User: The target is a peptidyl-prolyl cis-trans isomerase from Bacteroidales, and the binder is a nanobody.

Target sequence: MYYRKKQKRPNPYKEANEAFLEAKAREEGIVALDNGVLYKVLEKGGGTRTPTPRGIVYVHYTGRLIDGTVFDTTEGEALPALFRVNELIMGWQIALTRMHEGDTWEVYIPAKWAYGATKMDDIPAYSTLVFTMTLVKIER

Starting design: EVQLVESGGGQVETGGSLRLSCQASGSVSSINAMAWFRQRPGKEREFVATIILLVDLPTYGSSVKGRFTISRDNAKSTVYLQMNSLKPEDTAVYYCYARMFLGKSWGQGTQVTVSS

Backbone model:
Amino acid sequence: MYYRKKQKRPNPYKEANEAFLEAKAREEGIVALDNGVLYKVLEKGGGTRTPTPRGIVYVHYTGRLIDGTVFDTTEGEALPALFRVNELIMGWQIALTRMHEGDTWEVYIPAKWAYGATKMDDIPAYSTLVFTMTLVKIER
Amino acid sequence: EVQLVESGGGQVETGGSLRLSCQASGSVSSINAMAWFRQRPGKEREFVATIILLVDLPTYGSSVKGRFTISRDNAKSTVYLQMNSLKPEDTAVYYCYARMFLGKSWGQGTQVTVSS
């Protein structure tokens, strides 16, 4: 008597988001971190400081799904967003603590370091998140 | 999700004062900053003041600096805008705004009218 495995329902969206990361990791200029976060440096800033986990940062960003749909952006806002690093999704913490003041990165965050299987308003479950992020300033 | 409710708008004479309030409800622990914006007749919405809750740091637009004060009451999840020395140019709809990580919320707005 063998165990009958429960047939898992295919999830094409989850599979597409995973495939996007696999393909992105092969592109020129992409740095792959051990945790699965990918990034590409778009512009180096002139700063030498990096945020600490308890640090406070000013960030301009645009967040997109793999199909290019924007779910949030600071473009057109008079002020960058201000955050404490250790209160953000883990993918942001991973990226920010490696960035220098003034850097602009494109960061690719697997769902497990973002919202995982949890659907957020404009972010479906299992989404890979794509951010263009500028670390404008480290407050402290 | 965060909901914002403004109050305290009304009509006041030039040189007078008003105090606006904005009470946040819902996932209020997720709010990183609260702010006031305004939209004057025929103008685009413009920044008035913000308070960054994590560091309790206020910042003001140049046209209101020295006349307006933003403050908060964490026990009530409420921010205030004390508006002193009001001018006709301050006539606008004032909007409360909350910035969260990967999200933002706006209030419905409250009318402030400053008569000559």

How does this design sit on the target?

Advisor: Every structure and outcome here is computed, with nothing measured in an experiment. Numbering runs sequentially along each chain, without an antibody scheme.

The binder's CDR3 supplies much of the interface. Its Phe101 and Leu102 fill an aromatic-rich pocket that includes target Tyr61, Phe83 and Trp92, while its Arg99 and Lys104 form salt bridges with target Asp72 and Glu77. In CDR2, Ile52, Leu54 and Val55 cover a patch around target Ile56 and Leu82.

User: What does the substitution L54F do?

Advisor: It ranks about the same, so the starting design remains the running best. In CDR2, Leu54 rests against target Ile56 and Arg84. Phenylalanine keeps both and reaches target Phe83, but the added contact brings no evident benefit.

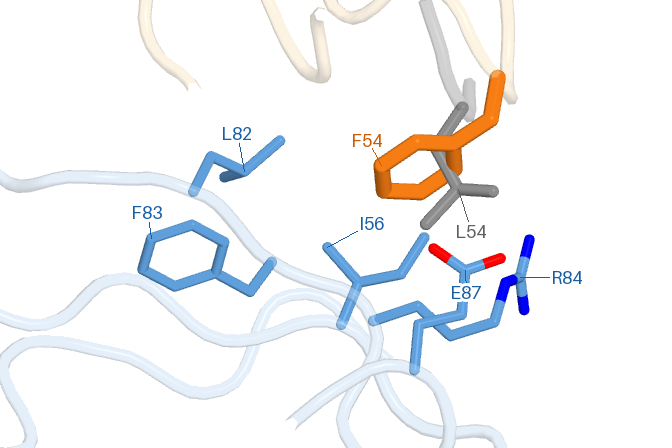
L54F, with the old side chain gray, the new one orange, and target residues including Ile56, Phe83 and Arg84 blue. Throughout, dashed lines are the polar contacts of just the one model drawn; the text goes by what most predictions agree on, which may be fewer bonds.

User: And R99K, in CDR3?

Advisor: The predicted effect is negative. Binder Arg99 pairs with target Asp72 and Glu77, hydrogen-bonds to Tyr61 and touches Ala81. The lysine variant cannot be placed reliably, so its contacts are unknown, though positive charge alone seems insufficient here.

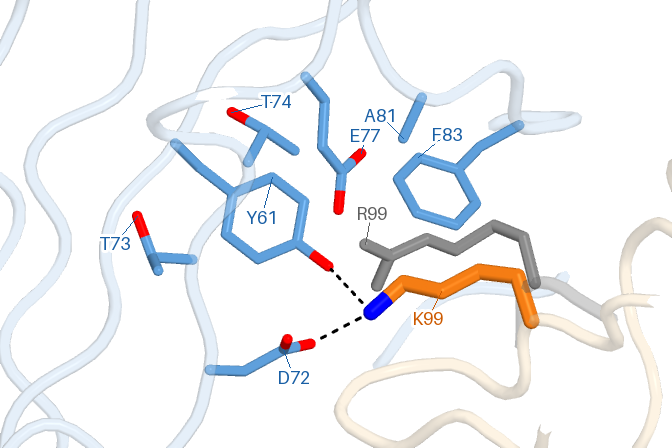
R99K beside target Tyr61, Asp72, Glu77 and Ala81.

User: How does I52L fare?

Advisor: It ranks better and becomes the running best. In CDR2, Ile52 touches only target Leu82, whereas leucine also meets Tyr58. Binder Val55 gains contact with target Leu82 too. Moving the side chain's branch farther from the backbone may improve the fit against this hydrophobic patch.

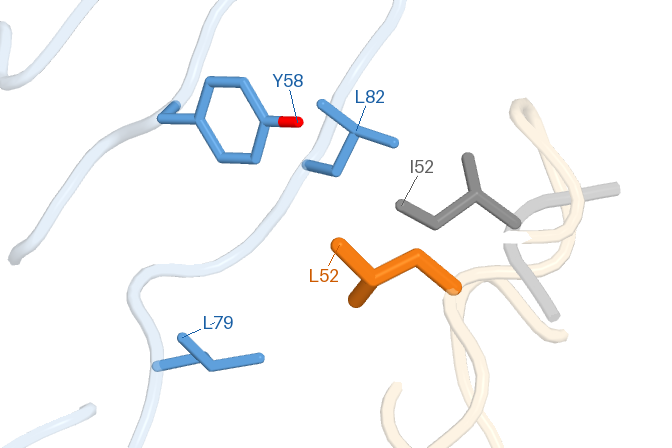
I52L with target Tyr58, Leu79 and Leu82.

User: With Leu52 in place, what about L102F?

Advisor: This variant ranks far worse. Binder Leu102 nestles among target Tyr61, Phe71, Tyr115 and Phe131, and its backbone hydrogen-bonds to Tyr61. Phenylalanine adds target Ile89 and Trp92, but that bond disappears and the binder shifts, losing contacts elsewhere. The ring is probably too bulky to sit as leucine does.

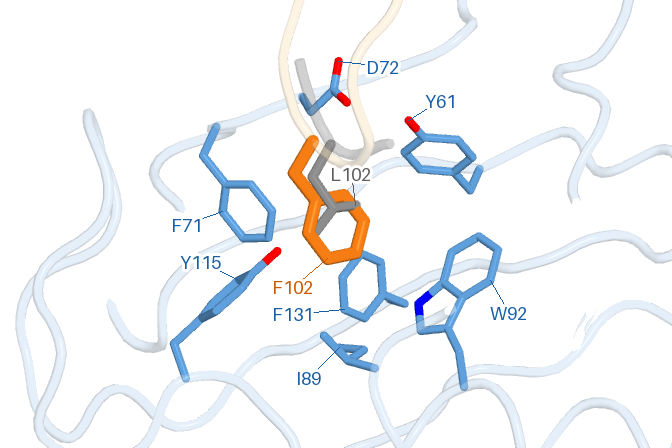
L102F among target Tyr61, Phe71, Ile89 and Trp92.

User: What happens next door with F101I?

Advisor: The predicted effect is strongly negative. Binder Phe101 lies against target Phe83, Leu88, Ile89 and Trp92. There is no dependable structure for the variant, so I can only infer that isoleucine is a poor stand-in for a broad, flat ring.

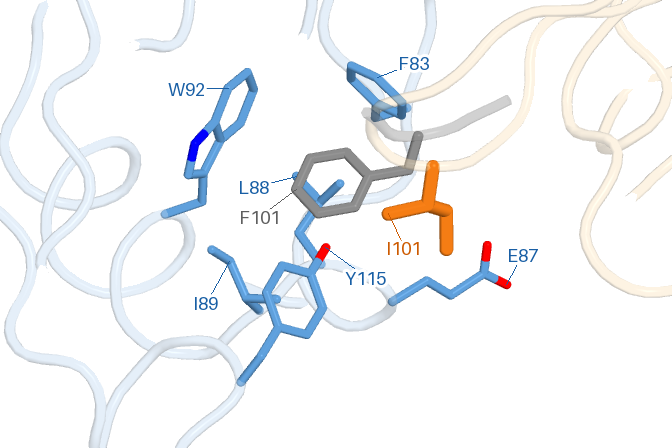
F101I near target Phe83, Leu88, Ile89 and Trp92.

User: And V55I, back in CDR2?

Advisor: Its predicted effect is positive, so the running best now carries I52L+V55I. Binder Val55 touches target Leu82; isoleucine keeps that contact and extends to Glu139. The extra methyl group plausibly covers a little more surface.

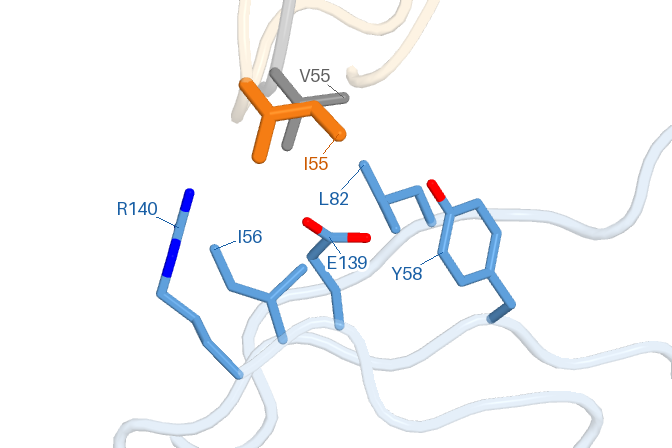
V55I with target Leu82 and Glu139.

User: What does L52T+L102E give?

Advisor: The pair ranks far worse, and its placement is uncertain. Both binder leucines have nonpolar partners, Leu52 on target Tyr58 and Leu82, and Leu102 in the aromatic pocket. Burying a charged glutamate there would probably be costly, but its effect cannot be separated from that of the smaller, polar threonine.

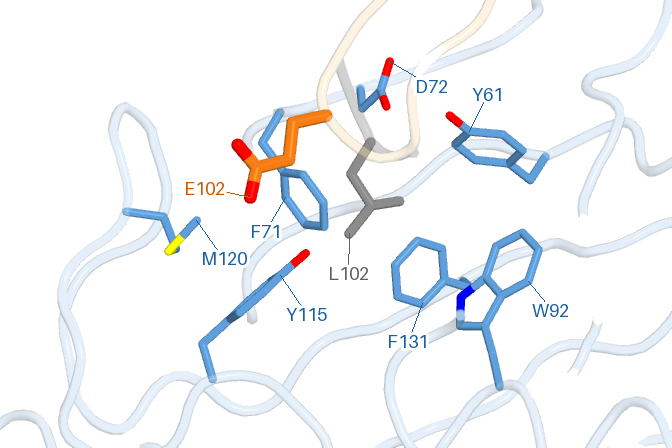
L102E among target Tyr61, Phe71, Tyr115 and Phe131.

User: How does L102F do now that Ile55 is present?

Advisor: Again it ranks far worse. The ring adds target Ile89 and Trp92 while the backbone bond to Tyr61 is lost. Binder Asn32, in CDR1, gains a hydrogen bond to the backbone of target Leu82, which apparently does not compensate.

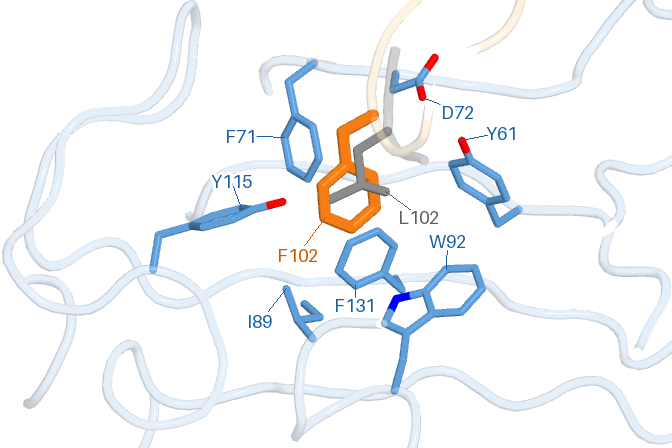
L102F with target Tyr61, Ile89, Trp92 and Phe131.

User: What about F101P?

Advisor: It ranks worse than the running best. Proline keeps target Phe83 and Leu88 but falls short of Ile89 and Trp92, and binder Leu102 trades target Phe71 for Ile89. The small ring likely leaves part of the pocket unfilled.

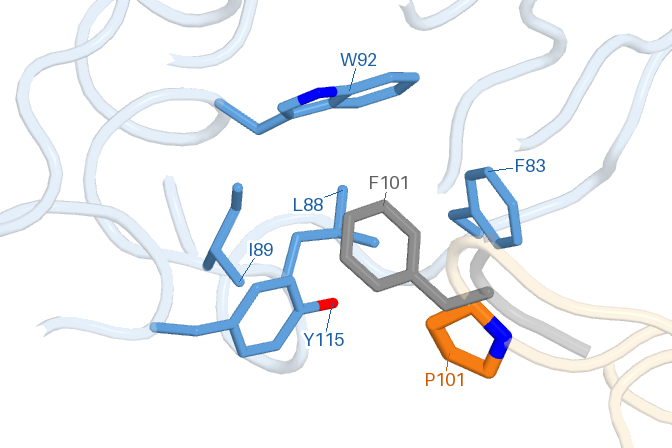
F101P beside target Phe83, Leu88, Ile89 and Trp92.

User: And Y97N+F101L, both in CDR3?

Advisor: Together they have a strongly negative predicted effect. In the running best, Tyr97 hydrogen-bonds to target Glu77, and Phe101 spans target Phe83, Leu88, Ile89 and Trp92. The variant has no trustworthy pose, and neither substitution can be blamed alone.

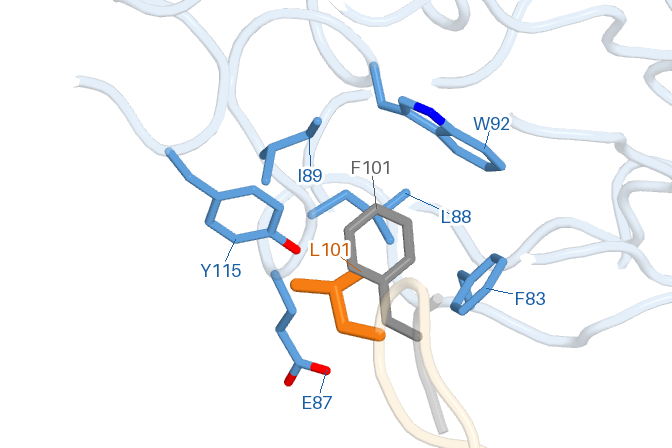
F101L near target Phe83, Leu88, Ile89 and Trp92.

User: How does I55A+L102I compare?

Advisor: It ranks far worse. Binder Ala55 loses hold of target Leu82 and Glu139. Binder Ile102 stays in the pocket and reaches target Ile123, but gives up both packing and hydrogen bonding with Tyr61, which bonds to the backbone of binder Phe101 instead. Either substitution, or both, could be responsible.

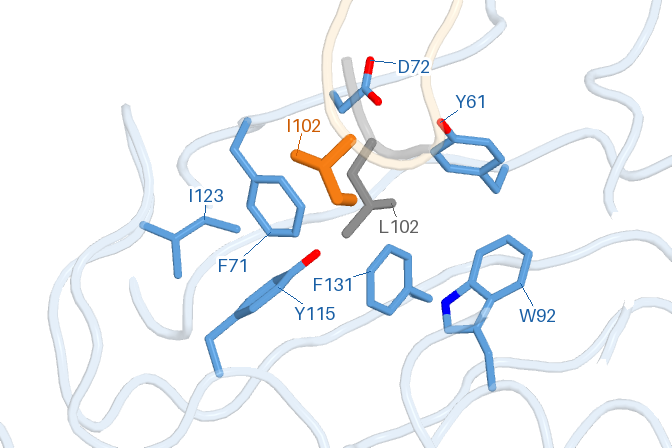
L102I among target Tyr61, Phe71, Tyr115 and Ile123.

User: What does L102G do?

Advisor: The predicted effect is large and negative. Glycine preserves the backbone bond to target Tyr61 but loses all of leucine's packing against the aromatic walls. This suggests that the bond is not enough without a side chain filling the pocket.

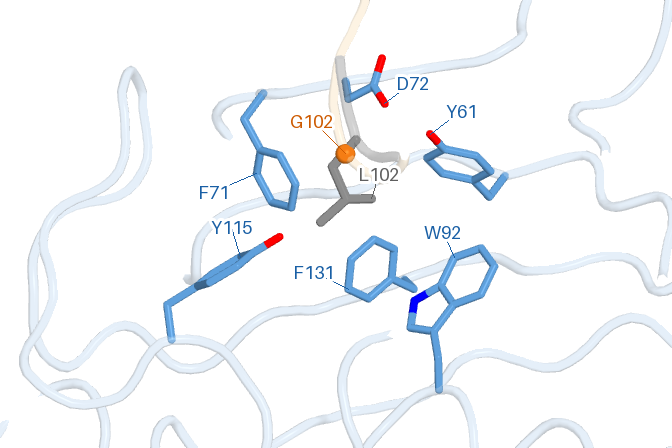
L102G with target Tyr61, Phe71, Tyr115 and Phe131.

User: And R99Y?

Advisor: That one ranks far worse. Tyrosine still bonds to target Tyr61 and touches Ala81, and it adds Phe83. However, the salt bridges to target Asp72 and Glu77 vanish, along with the bond to the Thr73 backbone, and binder Leu102 loses its own bond to Tyr61. A neutral ring seems poorly matched to this acidic spot.

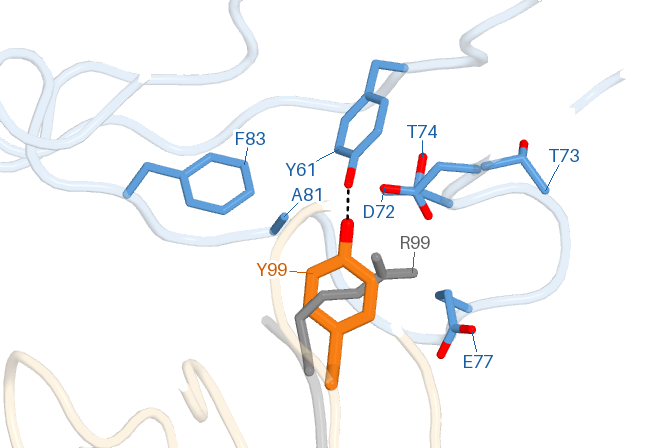
R99Y beside target Tyr61, Asp72, Glu77 and Phe83.

User: What comes of L54Q?

Advisor: Its predicted effect is strongly negative. In the running best, Leu54 lies across target Leu82, Phe83 and Arg84. Glutamine leaves them to hydrogen-bond with target Glu87, and other contacts rearrange, with binder Asn32 coming off target Phe83. The polar bond appears to be a poor exchange for hydrophobic packing.

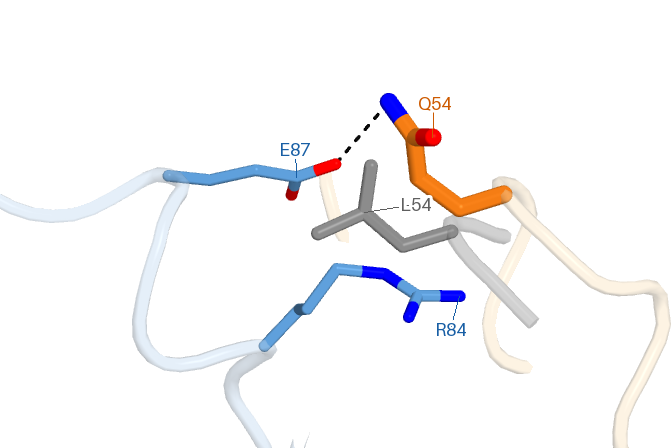
L54Q with target Arg84 and Glu87, the old binder overlaid on the new pose.

User: What about R99K on the current running best?

Advisor: It ranks worse, this time with contacts to inspect. Lysine holds target Tyr61 and Asp72 but misses Glu77, Thr73 and Ala81, and binder Leu102 loses its backbone bond to Tyr61. Arginine's wide guanidinium group can probably engage more partners at once than lysine's amine.

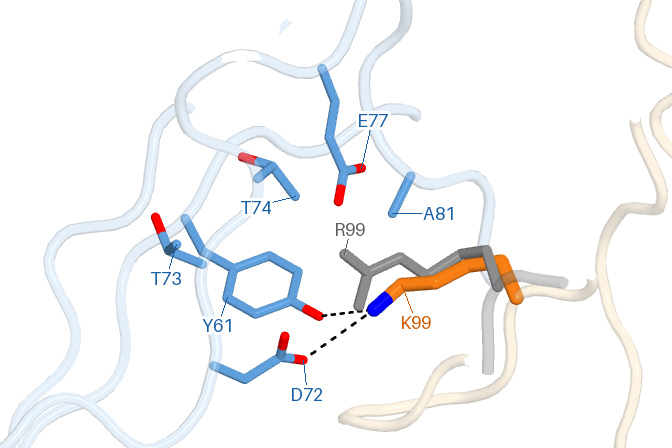
R99K near target Tyr61, Asp72, Thr73 and Glu77.

User: How does Y97I+G103S fare?

Advisor: The predicted effect is positive, and both CDR3 substitutions join the running best. Binder Ile97 gives up tyrosine's hydrogen bond to target Glu77 and has no consistent target contact. Binder Ser103 keeps the backbone bond that glycine makes to target Asp72. These contacts do not explain the gain, and neither substitution can be credited alone.

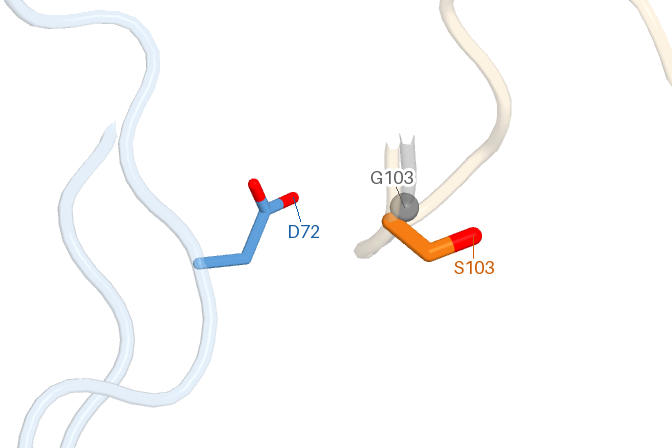
G103S beside target Asp72.

User: And L102F with Ile97 and Ser103 present?

Advisor: It ranks worse here too. Phenylalanine trades target Phe71 and Tyr115 for Leu88 and Ile89, and loses the backbone bond to Tyr61. Binder Phe101 comes away from target Ile89 and Trp92, suggesting that the neighbouring rings compete for space.

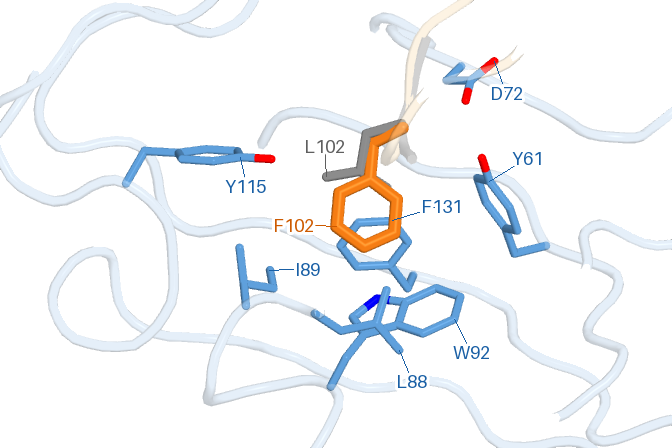
L102F among target Tyr61, Leu88, Ile89 and Trp92.

User: What does L102S give?

Advisor: It ranks far worse. Serine retains the backbone bond to target Tyr61 but none of leucine's packing with Tyr61, Phe71, Trp92, Tyr115 and Phe131. As with glycine, an underfilled pocket is the likely cost.

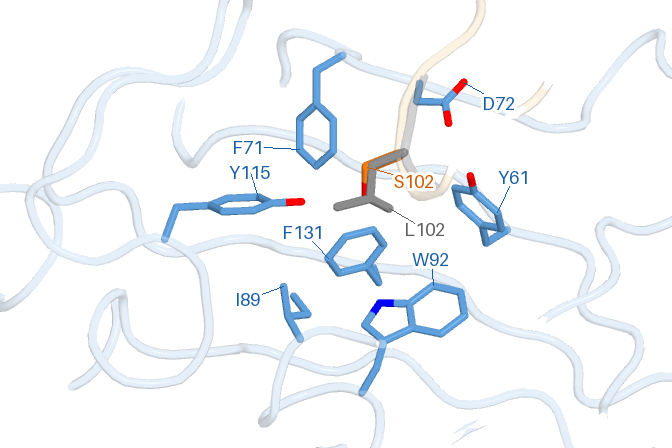
L102S with target Tyr61, Phe71, Trp92 and Tyr115.

User: Which design is best overall?

Advisor: The one carrying I52L+V55I+Y97I+G103S. It ranks far better than the start, and its interface is predicted with confidence.

Final design: EVQLVESGGGQVETGGSLRLSCQASGSVSSINAMAWFRQRPGKEREFVATILLLIDLPTYGSSVKGRFTISRDNAKSTVYLQMNSLKPEDTAVYYCIARMFLSKSWGQGTQVTVSS

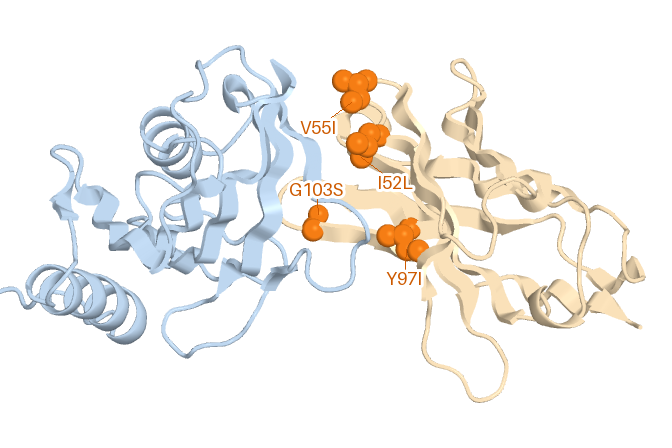
The final complex, with the target pale blue, the binder pale orange, and side chains that differ from the start as orange spheres.

User: So what does this target want from a binder?

Advisor: The predictions favor a CDR3 built around Arg99, Phe101 and Leu102. Arginine links target Asp72, Glu77 and Tyr61, phenylalanine reaches from target Phe83 to Trp92, and leucine fills the aromatic pocket while keeping its backbone bonded to Tyr61. In CDR2 they favor hydrophobic side chains around target Leu82: leucine at binder position 52, isoleucine at 55, and leucine at 54, where phenylalanine does about as well in the starting design. Binder Ile97 and Ser103 are favored as a pair, for unclear reasons.

They disfavor lysine or tyrosine at binder position 99, smaller nonaromatic residues at 101, glutamine at 54, and either a tiny side chain or a bulky ring at 102. Extra packing in the pocket does not appear to pay when it costs the backbone bond to target Tyr61.